# Side-chain replacements in a minibinder against a ProQ/FinO domain protein

The target is the ProQ/FinO domain-containing protein from Rhizobium fredii.

Target sequence: MPTAKQRKSPTELFQLLSAKWPAAFNAVEPKPLKIGILRDIRAGQHEMSEEELERALRVHTKTGKYLVSIVAGAPRVDLKGNPSGEVSEADAAGAKGILGARMARE

Starting binder sequence: SNEFATELLKFLSDPDEEVFNHIILFELLQKFRSAVKKLKAAGKNPKKVKRYEKALKALVDKGIDDELEEFKEAIRELKNQ

The two are predicted to dock like this:
């Protein structure tokens, strides 16, 4: 592989999403995202590749701030910031489990 | 087992699930950690075990794409056993 690094970072990629859909994508105060929002993003833009979208959201949804927002019953938001579903008890337990695993490594 | 590895690879191949389904992700990662502990205790392929541990840690902590691909490769290797 001759390229050192010309890939945009997940942070840079997330900033593109945040610029286009600020009501949904906010790294400072993240909201639980609608299940299926990747399909909505694909329909609404063609500038980012599938790989880029997946990297941005994979990193974002594993941040501590995002995981803290995954509380049972909390509303999920669509691209316009409108409520679209809720965080399940199971997903909240998973987010708590991941956060706990990280803290145990301290 | 081969069933666990197949399930995990299917999950990781679906970004709508992998990105957003934290309970299944957490459960599968814990099972993989347990499998790696057993391989480590058996004393075989210590370089592979270190690779698997690094990939698992990075995926849990950071979720970055490079570590995800190493994690997927580790699962494929387990599936082939």
């Amino acid at each position: 592989m001759p390229t050192a690094k010309q890939r945009k970072s997940p942070t840079e990629l997330f900033q593109l999403l945040s610029a286009k859909w600020p009501a949904a994508f906010n790294a400072v105060e993240p909201k639980p995202l609608k299940i299926g929002i990747l399909r909505d993003i694909r329909a609404g833009q063609h500038e980012m590749s599938e790989e880029e979208l997946e990297r941005a959201l994979r990193v974002h949804t594993k941040t501590g701030k995002y995981l803290v927002s995954i509380v049972a019953g909390a509303p999920r938001v669509d691209l316009k910031g409108n409520p679209s579903g809720e965080v399940s008890e199971a997903d909240a337990a998973g987010a708590k489990g991941i956060l706990g695993a990280r803290m145990a490594r301290e | 087992s081969n069933e666990f590895a197949t399930e995990l690879l299917k999950f990781l191949s679906d970004p709508d699930e992998e990105v957003f389904n934290h309970i299944i992700l957490f459960e599968l990662l814990q099972k993989f950690r347990s499998a790696v502990k057993k391989l480590k205790a058996a004393g075989k392929n210590p370089k592979k075990v270190k690779r698997y541990e690094k990939a698992l840690k990075a995926l849990v902590d950071k979720g970055i794409d490079d570590e995800l691909e190493e994690f997927k490769e580790a699962i494929r290797e387990l599936k082939n056993q």

All structures and binding effects described here come from computation, not experiment.

## Leucine in place of Asp16

Leucine in place of Asp16, in the binder's second helix, is predicted to impair binding severely. The aspartate forms a salt bridge with target Arg39, which an uncharged leucine cannot keep. That loss may explain the drop, although the mutant cannot be placed reliably on the target. The starting design stays.

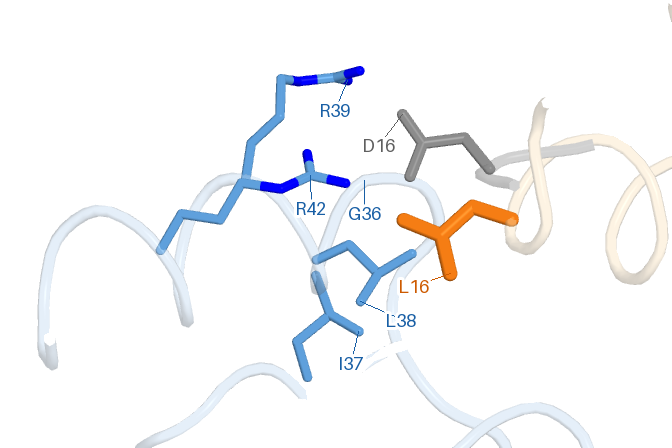
Leucine (orange) in place of Asp16 (gray), overlaid on the earlier pose, with target Leu38, Arg39 and Arg42 in blue. These views use one predicted model apiece and draw its polar contacts as dashes; a bond that most other predictions lack is treated as absent in the text.

## Valine in place of Phe20

With valine in place of Phe20, the mutant ranks worse than the starting design. From the second helix, the phenyl ring rests against target Leu33, Ile37, Leu38 and Thr61. The mutant's pose is uncertain, but valine is probably too short to cover this largely hydrophobic patch. Phe20 is kept.

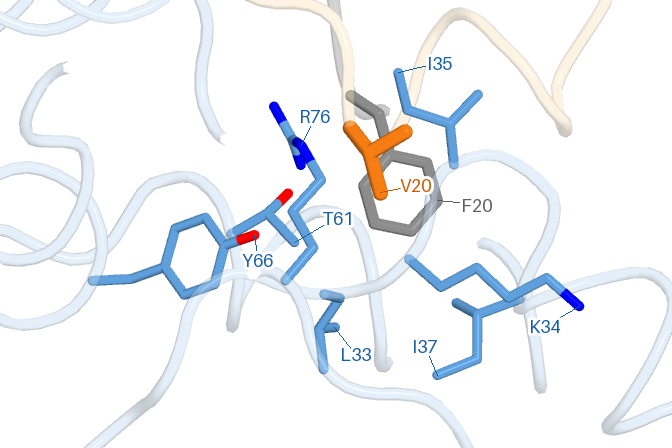
Valine in place of Phe20, with target Leu33, Ile37 and Thr61.

## Aspartate in place of Glu18, lysine in place of Leu25, leucine in place of Lys62

These replacements, in the binder's second, third and fourth helices, together score far below the starting design. Glu18 forms salt bridges with target Arg58 and Lys62, Leu25 lies against target Lys62 and Ile98, and the binder's own Lys62 only grazes target Val59 and Arg102.

No dependable pose emerges. A shorter acid may miss its partners, and lysine at position 25 may be repelled by the basic surface, but the effects cannot be separated. None is carried forward.

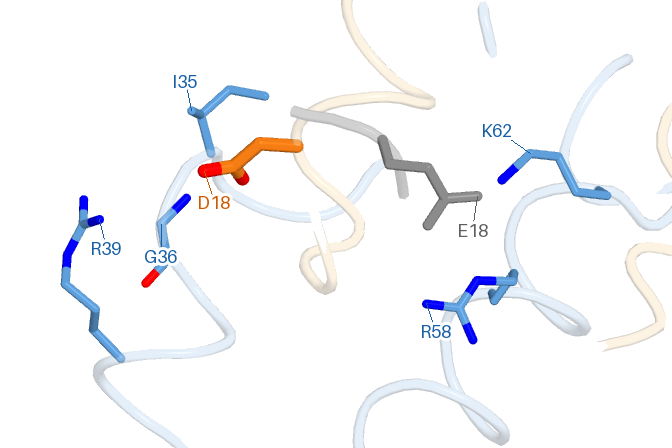
Aspartate in place of Glu18, overlaid on the earlier pose, with target Arg58 and Lys62.

## Tyrosine in place of Phe20 and His22, serine in place of Asp61

This mutant is expected to be a much weaker binder than the starting design. In the third helix, His22 nestles among target Tyr66, Leu67, Gly94, Ala95 and Ile98, and hydrogen bonds to target Asp91 and the Thr61 backbone. Phe20 covers its hydrophobic patch, while Asp61, in the fourth helix, has a backbone hydrogen bond with target Arg102.

Either tyrosine could bury a hydroxyl without a partner, but with no trustworthy pose, no single replacement can be blamed. All are dropped.

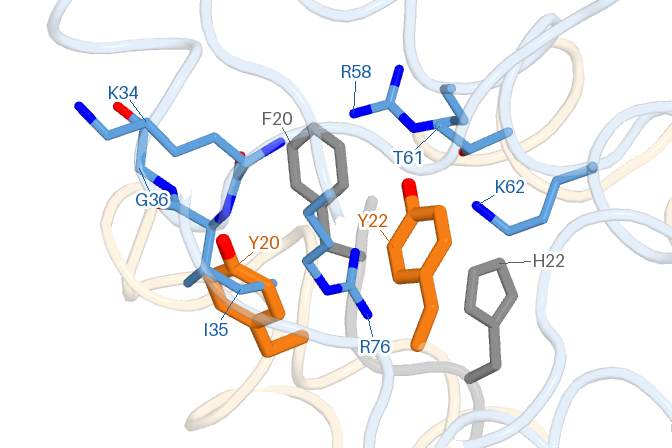
Tyrosine in place of His22 and Phe20, overlaid on the earlier pose, with target Ile35, Arg58, Thr61 and Lys62.

## Tryptophan in place of His22

On its own, tryptophan in place of His22 ranks far worse than the starting design and is not kept. The histidine sits in the pocket around target Leu67, Asp91 and Ile98, whereas the mutant has no well-defined placement. The fused rings may be too bulky for that space.

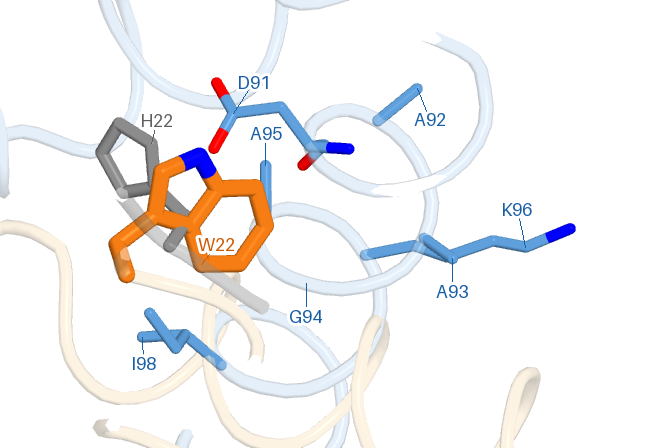
Tryptophan in place of His22, overlaid on the earlier pose, with target Asp91, Gly94, Ala95 and Ile98.

## Phenylalanine in place of Asn21

Phenylalanine in place of Asn21 is predicted to diminish binding sharply. The asparagine, in the loop between the second and third helices, only brushes target Asp91, and the mutant's pose is unresolved, so contacts do not explain the result. Asparagine may support a turn that phenylalanine adopts less easily. Asn21 stays.

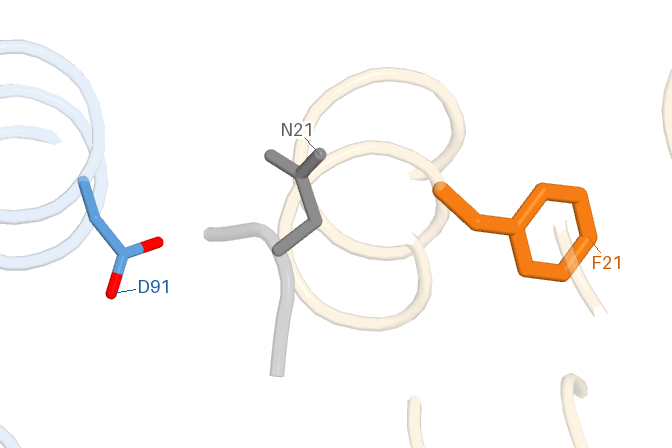
Phenylalanine in place of Asn21, overlaid on the earlier pose, with target Asp91.

## Tryptophan in place of Val19

The mutant with tryptophan in place of Val19 scores far below the starting design. This second-helix valine fits against target Leu57, Arg58 and Thr61, with backbone hydrogen bonds to target Thr61 and Lys62. The new contacts cannot be assigned, but so close an approach probably leaves no room for an indole ring. Valine is retained.

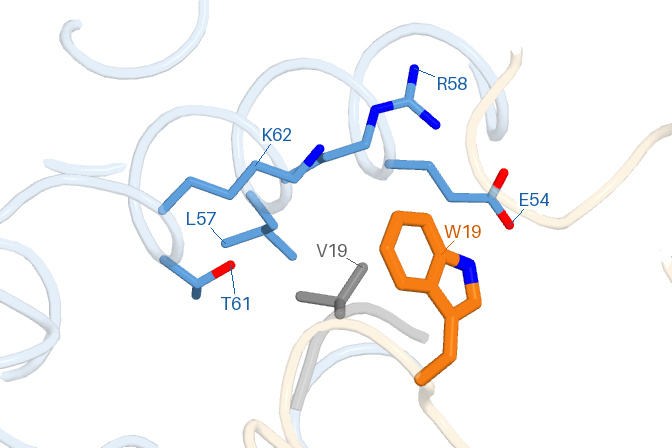
Tryptophan in place of Val19, with target Leu57, Arg58, Thr61 and Lys62.

## Methionine in place of Phe26, glutamine in place of Asp66, valine in place of Leu68

Together, these replacements are predicted to impair binding greatly. Phe26, in the third helix, lies over target Gly97 and Ile98. In the fifth helix, Asp66 forms a salt bridge with target Arg7, and Leu68 leans on target Arg58.

Losing a flat ring, a charge or some reach could each matter, and no reliable pose tells them apart. The starting design remains the best design so far.

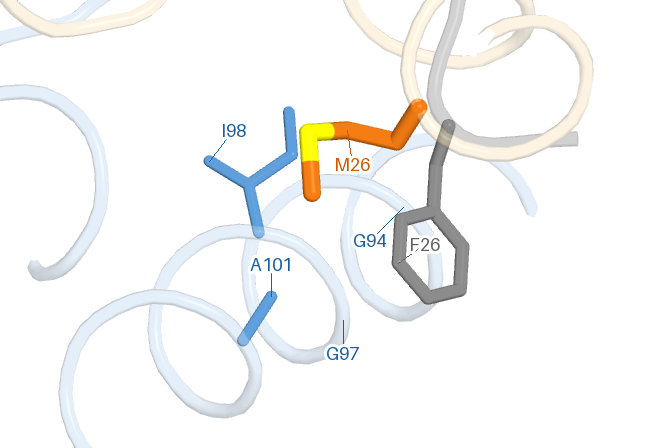
Methionine in place of Phe26, overlaid on the earlier pose, with target Gly94, Gly97 and Ile98.

## Glycine in place of Ile23

Glycine in place of Ile23 is predicted to boost binding greatly. The isoleucine, early in the third helix, touches target Ala90 and Gly94, while glycine makes a backbone hydrogen bond with target Asp91. Binder Phe26 gains contact with target Gly94, and His22 keeps only its backbone hydrogen bond among its links to target Asp91.

Glycine usually costs helix stability, but removing a branched side chain plausibly lets this helix settle closer to the target. The mutant becomes the best design so far.

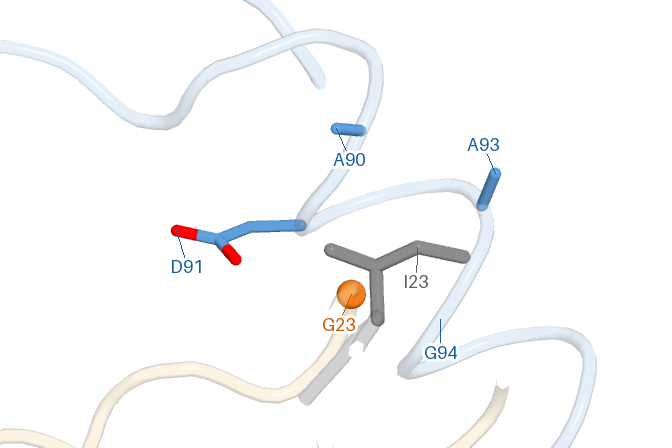
Glycine in place of Ile23, with target Ala90, Asp91 and Gly94.

## Leucine in place of His22

Leucine in place of His22 ranks about level with the Gly23 design. It keeps the contact with target Leu67 and the backbone hydrogen bond with Asp91, but trades target Thr61, Tyr66, Gly94 and Ile98 for Lys62 and Ile70. Target Lys62 also gains a backbone hydrogen bond with binder Val19 and loses its salt bridge with Glu18. The pocket apparently does not require a polar side chain. Leucine is not carried forward.

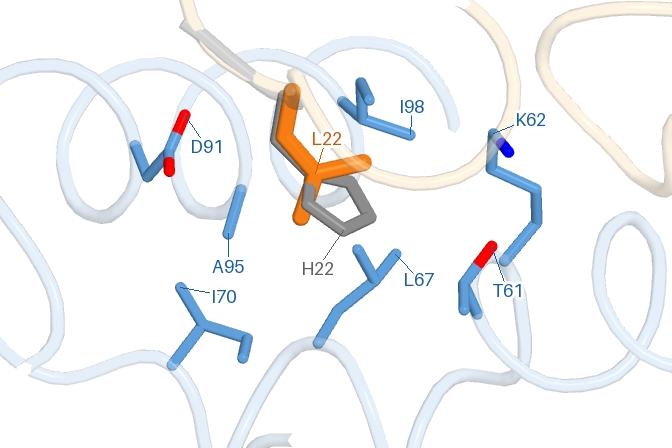
Leucine in place of His22, with target Lys62, Leu67, Ile70 and Asp91.

## Lysine in place of Val19

With lysine in place of Val19, the mutant is expected to be a far weaker binder than the best design so far. Valine sits against target Arg58 and Thr61, but lysine finds no lasting partner. Target Leu38 also exchanges binder Phe20 for Pro15. Like tryptophan, lysine is probably too long here, and its charge suits the basic surroundings poorly. Val19 stays.

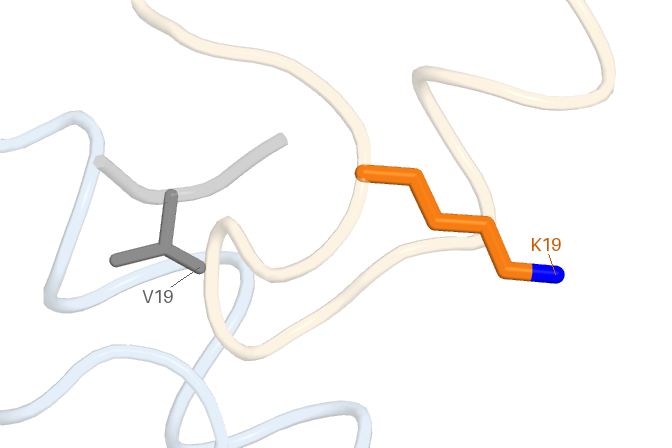
Lysine in place of Val19, with the old binder overlaid on the new pose and no target residue close enough to show.

## Tyrosine in place of Arg33

Predicted binding is essentially unchanged by tyrosine in place of Arg33. This third-helix arginine makes only glancing contact with target Glu106, and tyrosine has no consistent partner, suggesting a peripheral position. Arginine is kept.

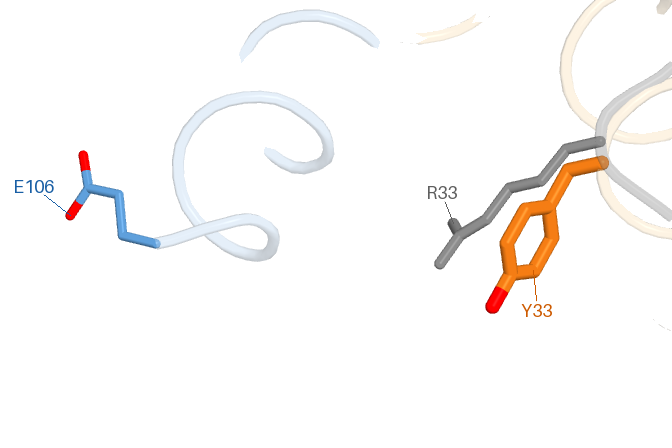
Tyrosine in place of Arg33, with target Glu106.

## Asparagine in place of Lys57, tyrosine in place of Leu59, isoleucine in place of Val60

These fourth-helix replacements together score above the best design so far. Neither Lys57 nor Leu59 holds a steady contact in that design, whereas Asn57 meets target Arg105 and Tyr59 meets target Lys62. Ile60 keeps valine's contact with target Ala101 and its backbone hydrogen bond with Arg102, though not its packing against that arginine.

Elsewhere, binder Leu12 and Ile64 engage target Arg58 and His22 regains packing against target Asp91. Binder Phe20, His22 and Leu25 lose contact with target Thr61, Ile98 and Lys62, respectively. Removing a positive charge near target Arg105 may help, as may tyrosine's reach, but the credit belongs to the set. All three are carried forward.

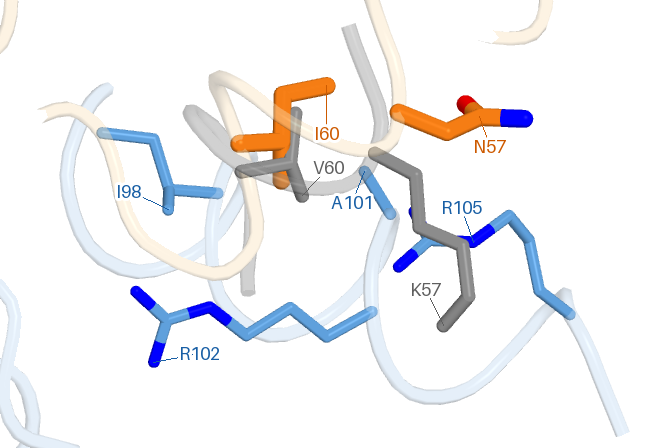
Isoleucine in place of Val60 and asparagine in place of Lys57, with target Ala101, Arg102 and Arg105.

## Phenylalanine in place of His22

Phenylalanine in place of His22 is predicted to improve binding further. In the best design so far, histidine touches target Leu67, Asp91 and Gly94. Phenylalanine keeps these and the backbone hydrogen bond with Asp91, adding target Tyr66, Ile70, Ala95 and Ile98. Binder Asp61 gains a backbone hydrogen bond with target Arg102, and Ile64 reaches target Pro10.

A phenyl ring seems to fill this mostly nonpolar pocket more fully than histidine or leucine, without tryptophan's bulk or tyrosine's hydroxyl. Those larger rings are tested only alongside Ile23, however, so the comparison is imperfect. Phe22 is adopted.

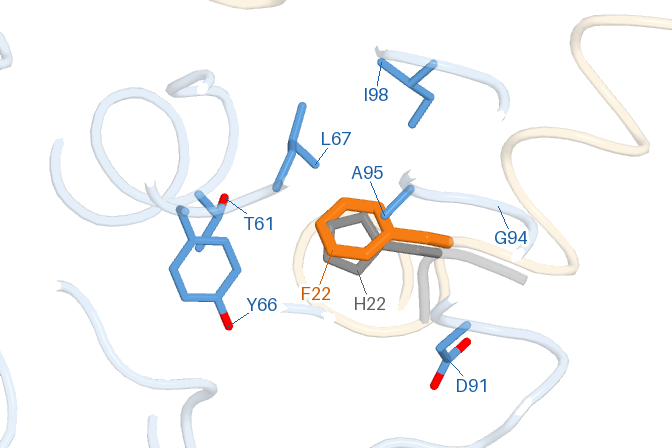
Phenylalanine in place of His22, with target Tyr66, Leu67, Asp91, Ala95 and Ile98.

## Tryptophan in place of Leu68

Tryptophan in place of Leu68 scores about the same as the Phe22 design. Both side chains lie against target Arg58, so the larger ring appears to add little. Binder Asp65 gains contact with target Pro10, but Leu12 loses its backbone hydrogen bond with target Arg58, and binder Arg33 nears the like-charged target Arg105. Leucine stays.

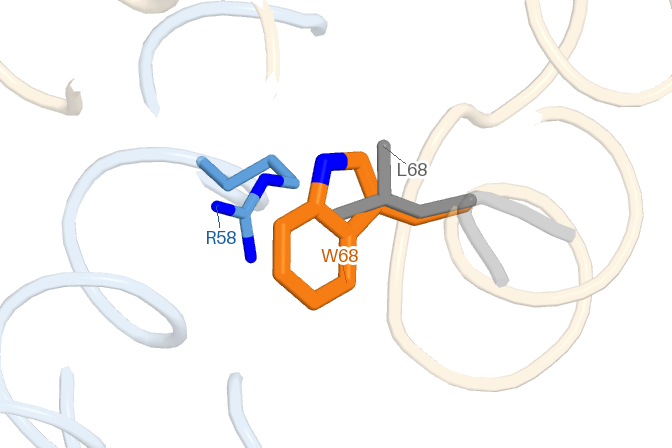
Tryptophan in place of Leu68, with target Arg58.

## Glutamine in place of Gly63

Glutamine in place of Gly63, in the loop after the fourth helix, ranks worse than the best design so far. Glycine skims target Arg58 and Lys62, while glutamine presses against that lysine and hydrogen bonds to it. Binder Glu18, Val19 and Phe20 also gain contacts, but Tyr59 and Leu12 lose their hydrogen bonds with target Lys62 and Arg58, and Pro15 leaves target Leu38. Glutamine may displace Tyr59 or strain a loop suited to glycine. It is not kept.

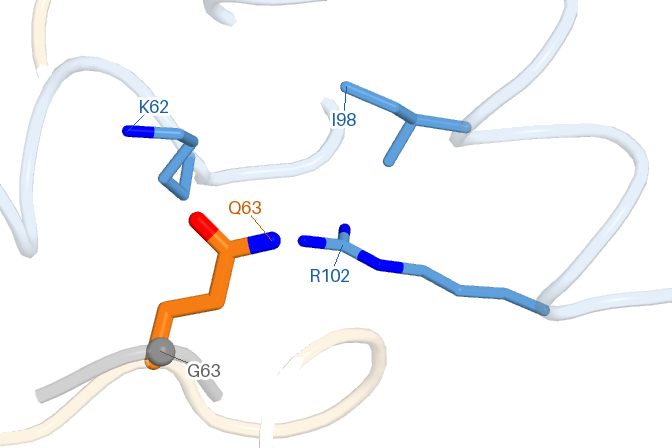
Glutamine in place of Gly63, with target Lys62, Ile98 and Arg102.

## The design with Phe22, Gly23, Asn57, Tyr59 and Ile60

The best design overall carries these five replacements. It ranks far better than the starting design, and its interface is predicted with confidence.

Final binder sequence: SNEFATELLKFLSDPDEEVFNFGILFELLQKFRSAVKKLKAAGKNPKKVKRYEKALNAYIDKGIDDELEEFKEAIRELKNQ

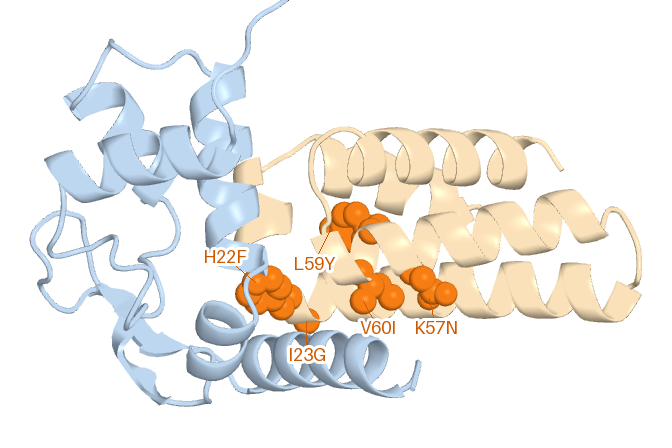
The whole final complex, with the target pale blue, the binder pale orange and the side chains that differ from the start as orange spheres.

## What this target wants from a binder

The predictions favor a close fit at the start of the binder's third helix: phenylalanine at 22 in the pocket lined by target Tyr66, Leu67, Ile70 and Ile98, glycine at 23 beside target Asp91, and Phe26 across target Gly94 and Gly97. In the second helix, they favor a compact valine at 19 against target Arg58 and Thr61, and a phenyl ring at 20 against target Ile37.

Around this core, acidic side chains suit the basic target. In the final model, binder Asp16 pairs with target Arg42, Glu18 with Arg58 and Lys62, Asp61 with Arg105, and Asp65 with Arg55, although only Asp16 is tested alone. Binder Asn57, Tyr59 and Ile60 are favored as a group, while tyrosine at 33 and tryptophan at 68 make little difference.

The predictions argue against long or bulky side chains at binder position 19, a small one at 20, tryptophan at 22 and loss of the charge at 16. They also favor leaving the loop residues Asn21 and Gly63 alone, however little these touch the target.